This site on an alpha/beta hydrolase family protein from Enterococcus posed a mixed chemical problem. A strand offered backbone hydrogen bonds, while the helices beside it mingled aromatic rings with acidic side chains. A minibinder had to cover greasy surface without burying polar groups that lacked a partner.

Target sequence: MKKKIPCLTHINRSDDTVLICLHGGPKYHYNHEYLDLIFDFYHNFNNICLVNFPGSTGYSQKYENELIGNGGVVDVEAVKSVVSYYDSQGFKIKIYGESYGAYIAICLSQFINFSIARIVSVSGFTNLFYMYLCSDSRNLIEKYFSDYRKFSPEKNLAMKGFCCKVLNLLSNKVE

Starting binder, 65 residues: MSYEISPELRATAHFVDNDGQPRTITAPEPAADEDAARRAAARIVSDNIPLTPKVIDEDGNEVPV

In silico complex, binder last:
Amino acid sequence: MKKKIPCLTHINRSDDTVLICLHGGPKYHYNHEYLDLIFDFYHNFNNICLVNFPGSTGYSQKYENELIGNGGVVDVEAVKSVVSYYDSQGFKIKIYGESYGAYIAICLSQFINFSIARIVSVSGFTNLFYMYLCSDSRNLIEKYFSDYRKFSPEKNLAMKGFCCKVLNLLSNKVE
Amino acid sequence: MSYEISPELRATAHFVDNDGQPRTITAPEPAADEDAARRAAARIVSDNIPLTPKVIDEDGNEVPV
């Protein structure tokens, strides 16, 4: 059966730009209370979509477990489907991602067409092996990723760069 | 949407609601500092824009919630 991706949206269509937001964790979820925490990133937008991609809490244990061993695949494909929806609706796409969500956003920059105008990455990462060896995120890498080389975008970014503008905030270093 | 902070540190937020109507809401009290005024603007926006559930399938189509 087709995978379903739950989102929380505010779409008024007063302009043609949507901000797609991707939370960190990844064991977390967007809800109404979260808007205050990300105000600095969404306040200039009239259309926002908060994506609770596979692995998010708040739905089912089965949905949380979908990301185990499938990082870089099920999550990226889910958000790509959300991007495809808004592109088909005529929106210019901008993406905000925090931590794990920033990883997803950066991965998407390798598959996007020109309709994705910008990515904002907060505390993101691109090298899973470095995260495994040199950071407190080792357990995250072991839990969610089956192959750190295959699902690390850093090689493609070093060769090709980003296909859209990416703004990295808070740190350009793996934390 | 947008916001401004008066010299008296009163936050005003401008946004368009889900019905396409422009809204302007000003905080009832001045804030203690600019960060508090910014947070007041954030609170106005978050309190007044609803979040609507939406489900999108793997083919990029909207489906029933």
């Amino acid at each position: 059966m087709k995978k379903k991706i739950p989102c929380l949206t505010h779409i008024n269509r007063s302009d043609d730009t949507v901000l797609i937001c991707l939370h960190g964790g990844p064991k977390y979820h967007y809800n109404h209370e979260y808007l205050d925490l990300i105000f600095d990133f969404y306040h200039n937008f009239n259309n926002i979509c908060l994506v609770n991609f596979p692995g998010s809490t708040g739905y089912s244990q089965k949905y949380e477990n979908e990301l185990i061993g499938n990082g870089g695949v099920v999550d990226v494909e889910a958000v790509k489907s959300v991007v495809s929806y808004y592109d088909s609706q005529g929106f210019k796409i901008k993406i905000y991602g925090e931590s794990y969500g920033a990883y997803i956003a950066i991965c998407l920059s390798q598959f996007i067409n020109f309709s994705i105008a910008r990515i904002v990455s907060v505390s993101g990462f691109t090298n899973l092996f470095y995260m495994y060896l040199c950071s407190d995120s080792r357990n995250l890498i072991e839990k969610y990723f089956s192959d750190y080389r295959k699902f690390s975008p850093e090689k493609n970014l070093a060769m090709k760069g980003f296909c859209c503008k990416v703004l990295n905030l808070l740190s350009n270093k793996v934390e | 949407m947008s916001y401004e902070i008066s010299p008296e540190l009163r936050a005003t937020a401008h946004f368009v609601d889900n019905d396409g109507q422009p809204r302007t809401i000003t905080a009832p009290e001045p804030a203690a500092d600019e960060d508090a005024a910014r947070r007041a603007a954030a609170r106005i926006v978050s309190d007044n824009i609803p979040l609507t559930p939406k489900v999108i399938d793997e083919d990029g189509n909207e489906v029933p919630v």

All structures and binding outcomes here came from computation, and none from experiment.

In the starting model, binder residues 52 to 56 paired with target residues 5 to 9, and the binder's helix faced target Asp36, Phe39 and Asp40. A script chose the edits. Each design was made from, and compared with, the best one so far, called the parent sequence.

## Design 1: position 54

Isoleucine in place of Lys54 was predicted to leave binding about the same. On the binder's pairing strand, both residues made backbone hydrogen bonds with target Cys7 and lay against Thr9. Isoleucine added side-chain contact with Cys7, while binder Val63 lost touch with target Lys4. The backbone, which either residue could supply, probably mattered most here. The edit was not kept.

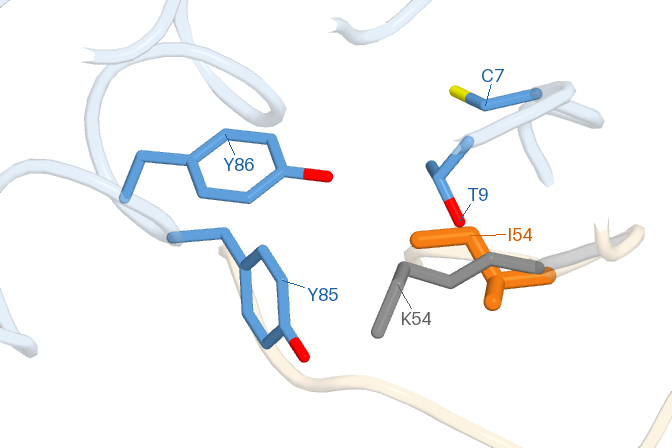
Isoleucine in place of Lys54 near target Cys7, Thr9, Tyr85 and Tyr86, with the old side chain gray, the new one orange and target residues blue. Here and below, any dashes link polar atoms that lie close in one sampled model; the description keeps to bonds found in a majority of the models.

## Design 2: position 50

Arginine in place of Pro50 was predicted to boost binding. In this binder loop, proline had only grazed target Thr9, and arginine merely brushed Thr9 and His10. Elsewhere, binder Val16 gained a backbone hydrogen bond to target His10, and binder Met1 reached target Phe39. Removing proline's rigid ring may have let the binder settle differently, although the residue's own contacts did not explain the gain. This became the parent sequence.

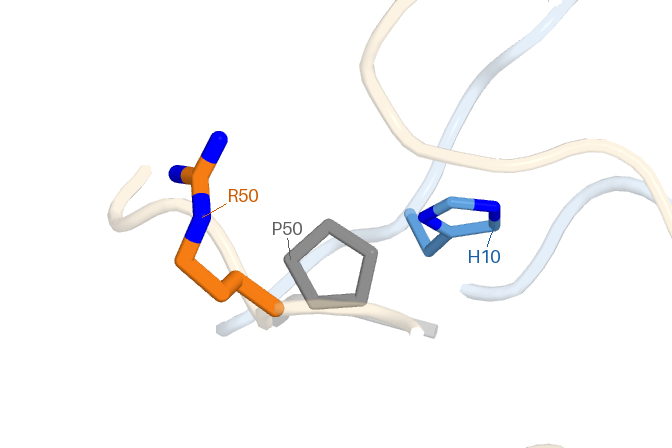
Arginine in place of Pro50 near target His10.

## Design 3: positions 1, 16, 38 and 61

Tyrosine in place of Met1, leucine in place of Val16, lysine in place of Arg38 and phenylalanine in place of Asn61 were together predicted to diminish binding. Tyrosine traded packing on target Phe45 for His43, leucine reached target Ser14, and position 61 remained peripheral. The shorter lysine lost the salt bridge from the binder's helix to target Asp40, a plausible cost that was not isolated. The parent sequence stayed.

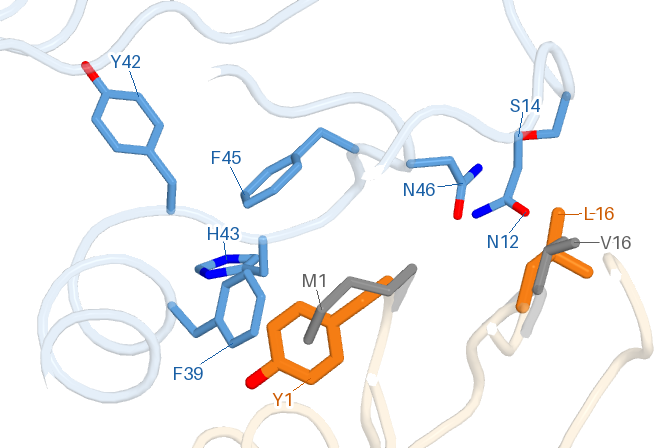
Tyrosine in place of Met1 and leucine in place of Val16, with target Asn12, Ser14, Phe39 and His43.

## Design 4: position 51

With glutamate in place of Leu51, predicted binding was sharply diminished. The binder's loop leucine had nestled against target Leu8 and His32, whereas the variant could not be placed reliably on the target. Burying a carboxylate beside a hydrocarbon side chain means shedding tightly held water, which may explain the loss. The edit was dropped.

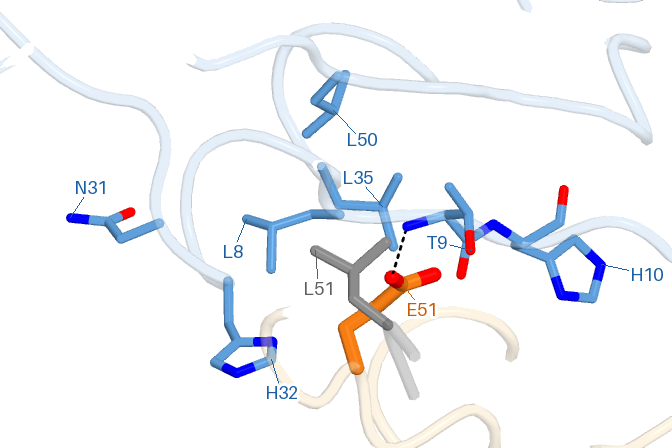
Glutamate in place of Leu51 among target Leu8, Thr9, His32 and Leu35.

## Design 5: positions 16, 55, 56 and 63

This design combined alanine in place of Val16, alanine in place of Val55, valine in place of Ile56 and isoleucine in place of Val63, and was predicted to diminish binding. Positions 16 and 63 kept their partners. On the pairing strand, Ala55 no longer pressed against target Lys4, while Val56 still met target Val82 and Tyr85 and added Ser81. Smaller side chains may have loosened the fit, but no single edit could be blamed. None was retained.

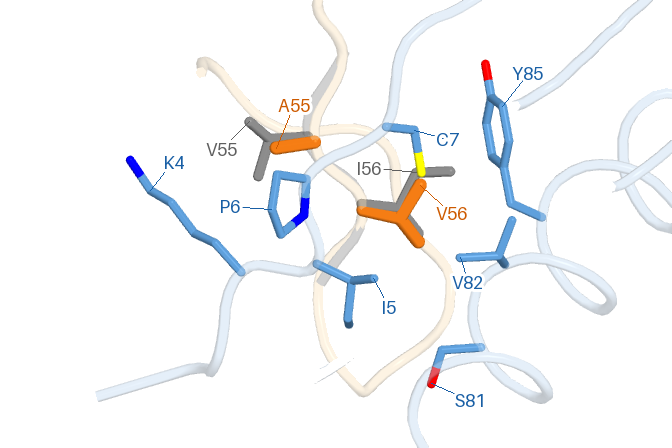
Valine in place of Ile56 and alanine in place of Val55, with target Lys4, Ile5, Val82 and Tyr85.

## Design 6: position 46

A boost in binding was predicted for arginine in place of Ser46. From the binder's helix, serine had rested on target Leu35. Arginine lay against target His32 and Asp36, with a hydrogen bond involving backbone to the former and a salt bridge to the latter. Its long, positively charged side chain apparently suited this acidic stretch of target helix. The design became the parent sequence.

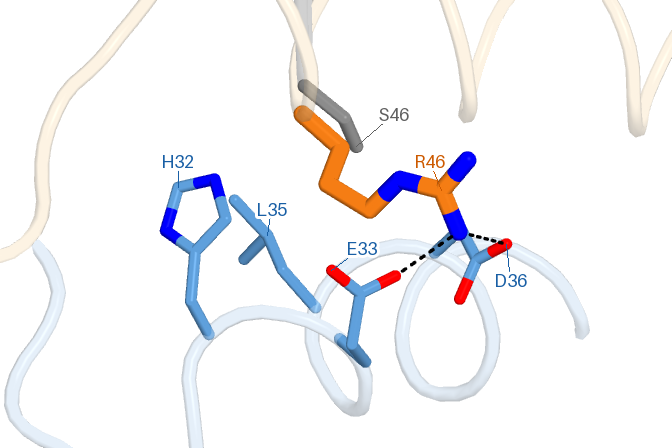
Arginine in place of Ser46 facing target His32, Glu33, Leu35 and Asp36.

## Design 7: positions 29, 45, 52 and 54

Proline in place of Glu29, isoleucine in place of Val45, aspartate in place of Thr52 and glutamate in place of Lys54 were jointly predicted to diminish binding. Position 29 stayed off the interface, and Ile45 met target Phe39 as valine had. The strand pairing survived, with Glu54 hydrogen bonding to target Tyr86 where lysine had packed. These modest changes did not account for the decline. The parent sequence was unchanged.

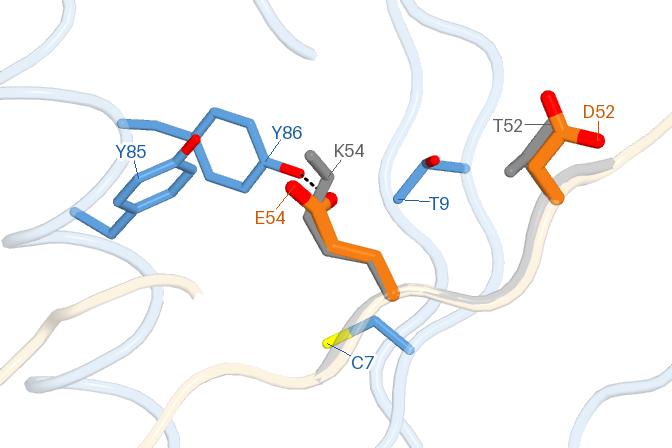
Glutamate in place of Lys54 and aspartate in place of Thr52, with target Cys7, Thr9, Tyr85 and Tyr86.

## Design 8: positions 3, 18, 56 and 62

Glutamine in place of Tyr3, leucine in place of Asn18, lysine in place of Ile56 and tryptophan in place of Glu62 were predicted to diminish binding greatly. No dependable bound arrangement emerged. In the parent sequence, Tyr3 had touched target His43, Asn18 had skimmed His10, Ile56 had covered Val82 and Tyr85, and Glu62 had hydrogen bonded to Tyr85. Putting a charge on the greasy patch under position 56 was one possible cause among several. All four edits were discarded.

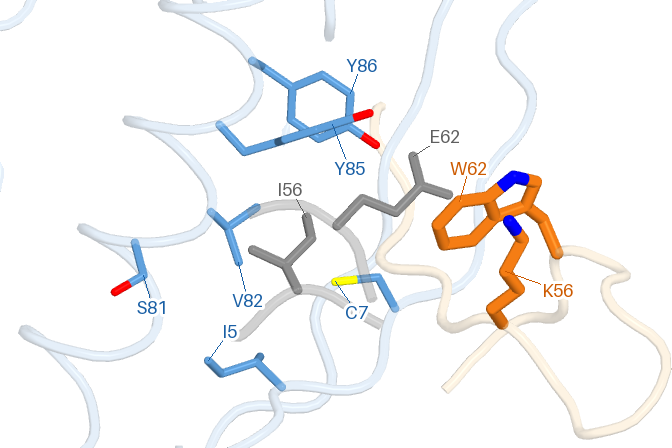
Lysine in place of Ile56 and tryptophan in place of Glu62, overlaid on the earlier pose near target Val82, Tyr85 and Tyr86.

## Design 9: position 42

Predicted binding hardly moved with glycine in place of Ala42. The alanine methyl on the binder's helix had sat against target Asp36 and Phe39, which glycine scarcely reached. That small contact therefore seemed dispensable, but removing it offered no advantage, and the parent sequence stayed.

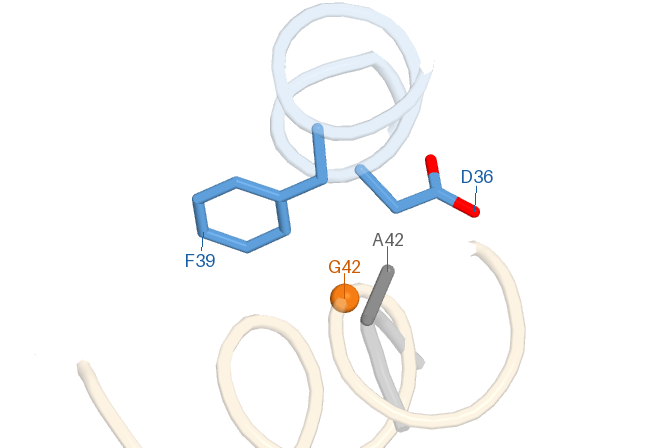
Glycine in place of Ala42 opposite target Asp36 and Phe39.

## Design 10: positions 1, 16, 46 and 62

Leucine in place of Met1, glycine in place of Val16, lysine in place of Arg46 and proline in place of Glu62 were predicted to diminish binding steeply. Lysine preserved the salt bridge to target Asp36. However, leucine gave up packing on target His10 and Phe45, glycine left Asn12 uncovered, and proline could not hydrogen bond to Tyr85. These scattered losses may have added up. The design was set aside.

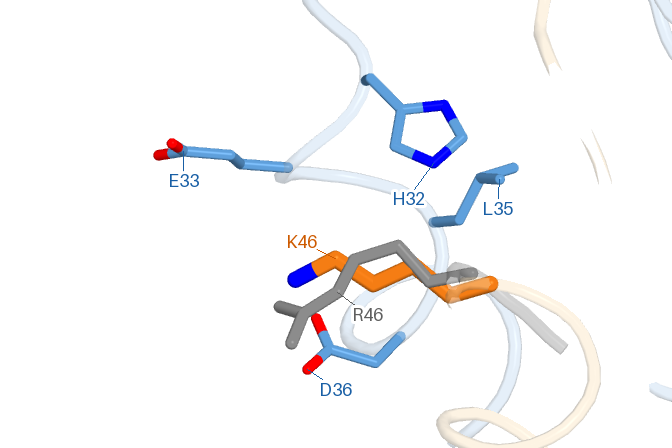
Lysine in place of Arg46 facing target His32, Glu33, Leu35 and Asp36.

## Design 11: positions 42, 49, 52 and 60

For histidine in place of Ala42, threonine in place of Ile49, leucine in place of Thr52 and tyrosine in place of Gly60, the prediction was greatly diminished binding. The complex could not be modelled with certainty. Histidine may have crowded target Asp36 and Phe39, and threonine offered less hydrocarbon where Ile49 had covered target His10 and Leu35. Position 52 had paired with target Thr9, and Gly60 had lain near Ser81 and Tyr85. The effects could not be separated, and no edit was kept.

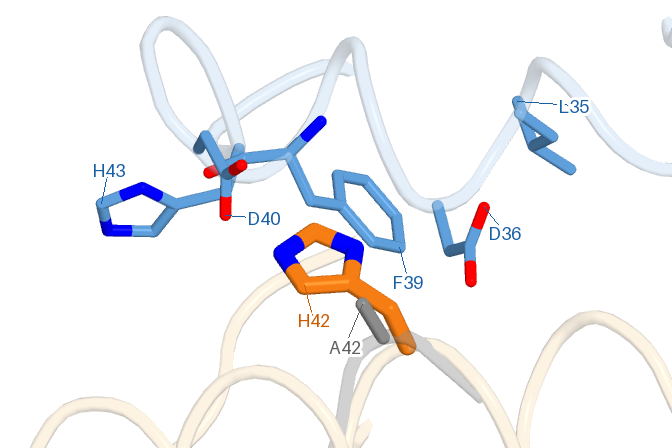
Histidine in place of Ala42, overlaid on the earlier pose near target Asp36, Phe39 and Asp40.

## Design 12: positions 17, 42, 51 and 52

Glycine in place of Asp17, glycine in place of Ala42, threonine in place of Leu51 and glutamate in place of Thr52 were together predicted to boost binding. Thr51 kept leucine's contacts with target Leu8, Thr9 and His32 and added hydrogen bonding to His32. Glu52 maintained the pairing with target Thr9, and both glycines touched the target only lightly. Elsewhere, binder Ser2 gained backbone pairing with target His43, while Met1 lost its pairing with Phase-adjacent backbone at target Phe45. Threonine, able to pack and hydrogen bond without a charge, was a plausible but unproven contributor. All four edits entered the parent sequence.

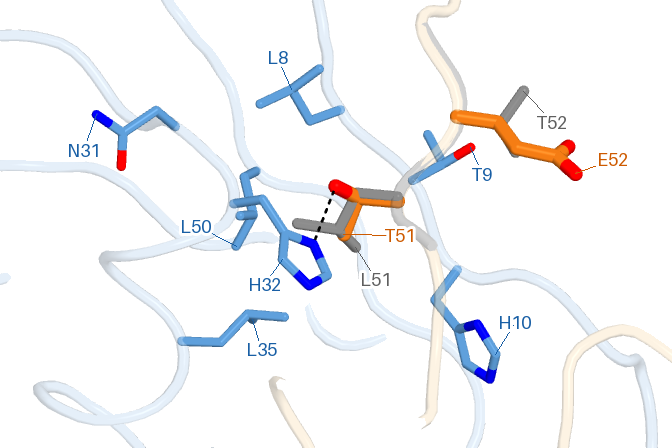
Threonine in place of Leu51 and glutamate in place of Thr52, with target Leu8, Thr9, His10 and His32.

## Design 13: position 62

Lysine in place of Glu62 was predicted to diminish binding. This binder loop residue still leaned on target Tyr85 but no longer hydrogen bonded to it, and neighboring Val63 lost contact with target Lys4. A carboxylate can accept a hydrogen bond from a tyrosine hydroxyl, which charged lysine cannot, and that probably mattered. Glutamate stayed.

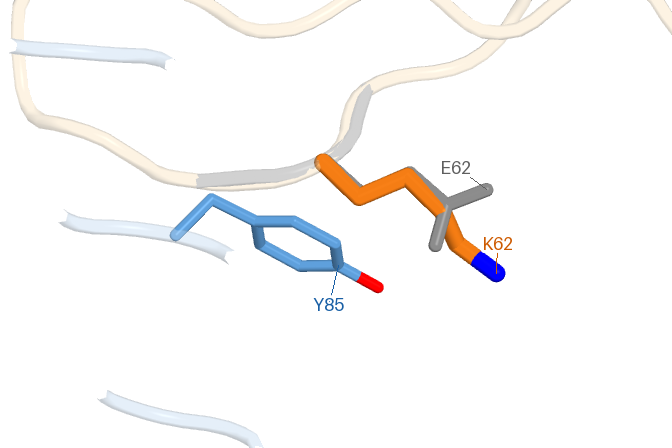
Lysine in place of Glu62 beside target Tyr85.

## Design 14: position 1

Binding was predicted to diminish with phenylalanine in place of Met1. At the binder's N-terminus, methionine had fitted against target Tyr42, His43 and Phe45. Phenylalanine kept His43, reached Phe39 and paired with the backbone of Phe45, but stopped packing on Tyr42 and Phe45. Methionine's long, flexible chain may have followed this aromatic surface more closely. The edit was not adopted.

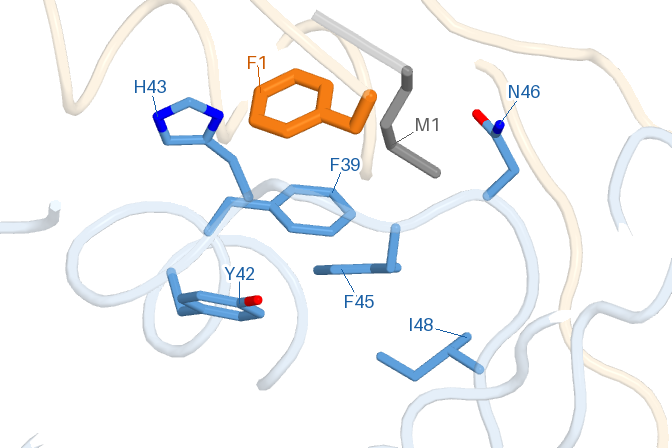
Phenylalanine in place of Met1 among target Phe39, Tyr42, His43 and Phe45.

## Design 15: position 56

Lysine in place of Ile56 was predicted to diminish binding severely. Isoleucine had paired with the backbone of target Ile5 while covering Val82 and Tyr85, and the variant had no trustworthy docked position. Lysine probably lost both the branched hydrophobic fit and the ability to be buried cheaply. This edit alone could thus have accounted for the result of design 8. Isoleucine was retained.

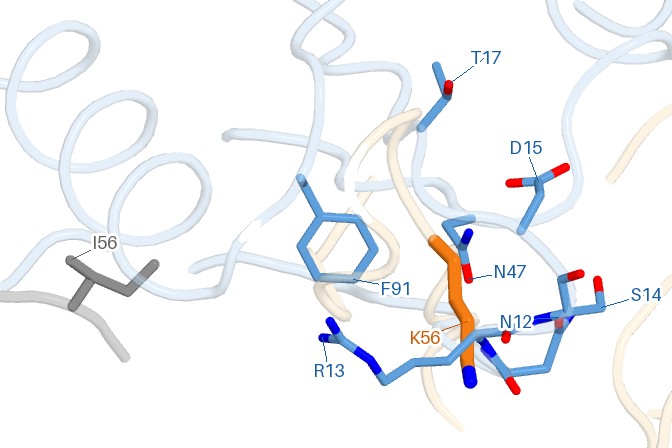
Lysine in place of Ile56, overlaid on the earlier pose, with target Asn12, Arg13, Ser14 and Phe91 drawn.

## Design 16: position 60

With valine in place of Gly60, binding was predicted to diminish markedly. The variant's placement was uncertain, and glycine's faint contacts with target Ser81 and Tyr85 did not explain so large an effect. Glycine permits backbone angles that other residues resist, so the binder's loop may have needed it, as design 11 also hinted. The parent sequence stayed.

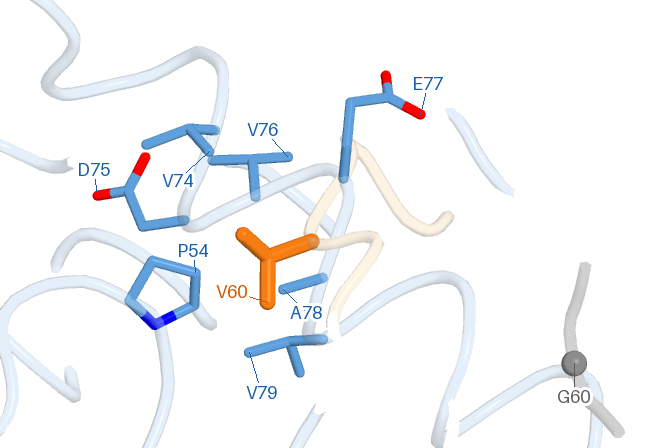
Valine in place of Gly60, overlaid on the earlier pose, with target Val74, Asp75, Val76 and Glu77 drawn.

## Design 17: positions 1, 50, 51 and 52

Glutamine in place of Met1, glutamine in place of Arg50, valine in place of Thr51 and leucine in place of Glu52 were predicted to diminish binding heavily. Gln1 held no lasting contact with the target's aromatic patch, and Gln50 lost the backbone hydrogen bond to target His10. Valine, shaped like threonine but without its hydroxyl, kept the packing and lost the hydrogen bonding to target His32. Leu52 still paired with target Thr9. The losses may have compounded, and none of these edits was kept.

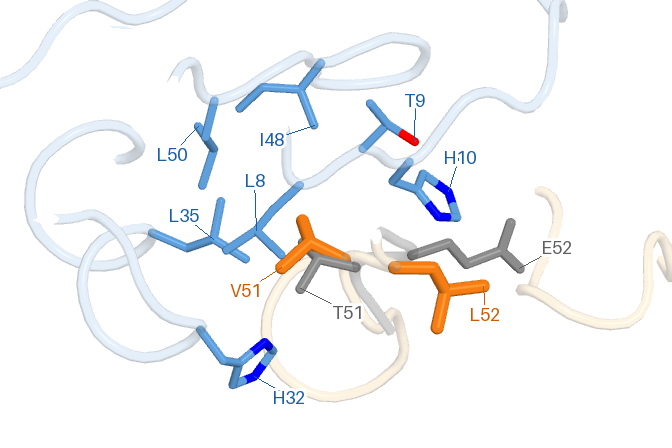
Valine in place of Thr51 and leucine in place of Glu52, with target Leu8, Thr9, His32 and Leu35.

## Design 18: position 62

Methionine in place of Glu62 was predicted to diminish binding. It spread across target Cys7, Tyr85 and Tyr86 but gave up the hydrogen bond to Tyr85, and binder Ser2 lost its pairing with target His43. As with lysine, packing apparently could not substitute for glutamate's polar interaction. The edit was dropped.

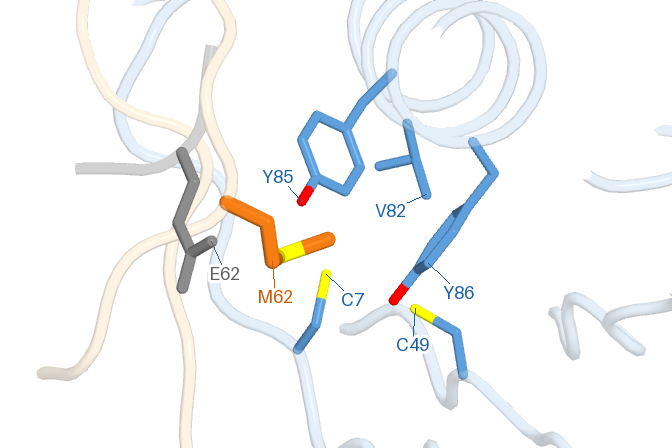
Methionine in place of Glu62 near target Cys7, Val82, Tyr85 and Tyr86.

## What the target favored

Design 12 was the best overall, predicted to boost binding greatly over the start, with a confidently modelled interface. It carried Gly17, Gly42, Arg46, Arg50, Thr51 and Glu52.

Final binder: MSYEISPELRATAHFVGNDGQPRTITAPEPAADEDAARRAAGRIVRDNIRTEPKVIDEDGNEVPV

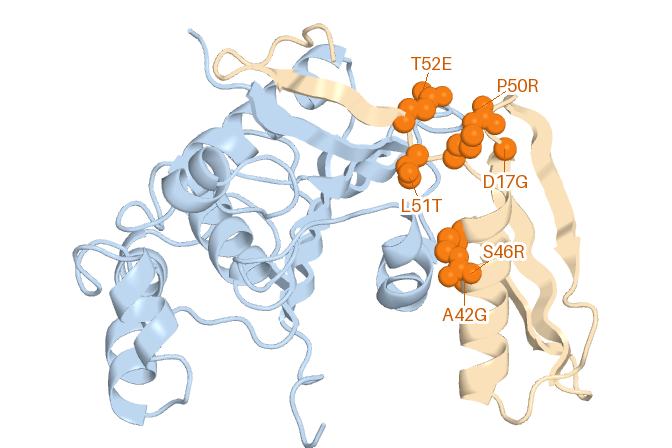
The final complex, with the target pale blue, the binder pale orange and side chains that differ from the start as orange spheres.

The predictions favored a binder strand paired with target Ile5, Cys7 and Thr9, with hydrophobic Ile56 covering target Val82 and Tyr85 and some freedom at binder position 54. They favored Glu62 for hydrogen bonding to target Tyr85, and flexible Met1 against target Tyr42, His43 and Phe45. On the binder's helix, Arg46 suited target Glu33 and Asp36, while Arg38 paired with target Asp40. Arginine was preferred to proline at binder position 50. Position 51 accommodated an uncharged side chain against target Leu8 and His32, with threonine supported only in combination with other edits.

The predictions argued against glutamate at binder position 51, lysine at 56, replacing Gly60, an aromatic ring at position 1, and trading the hydrogen bond of Glu62 for more greasy contact.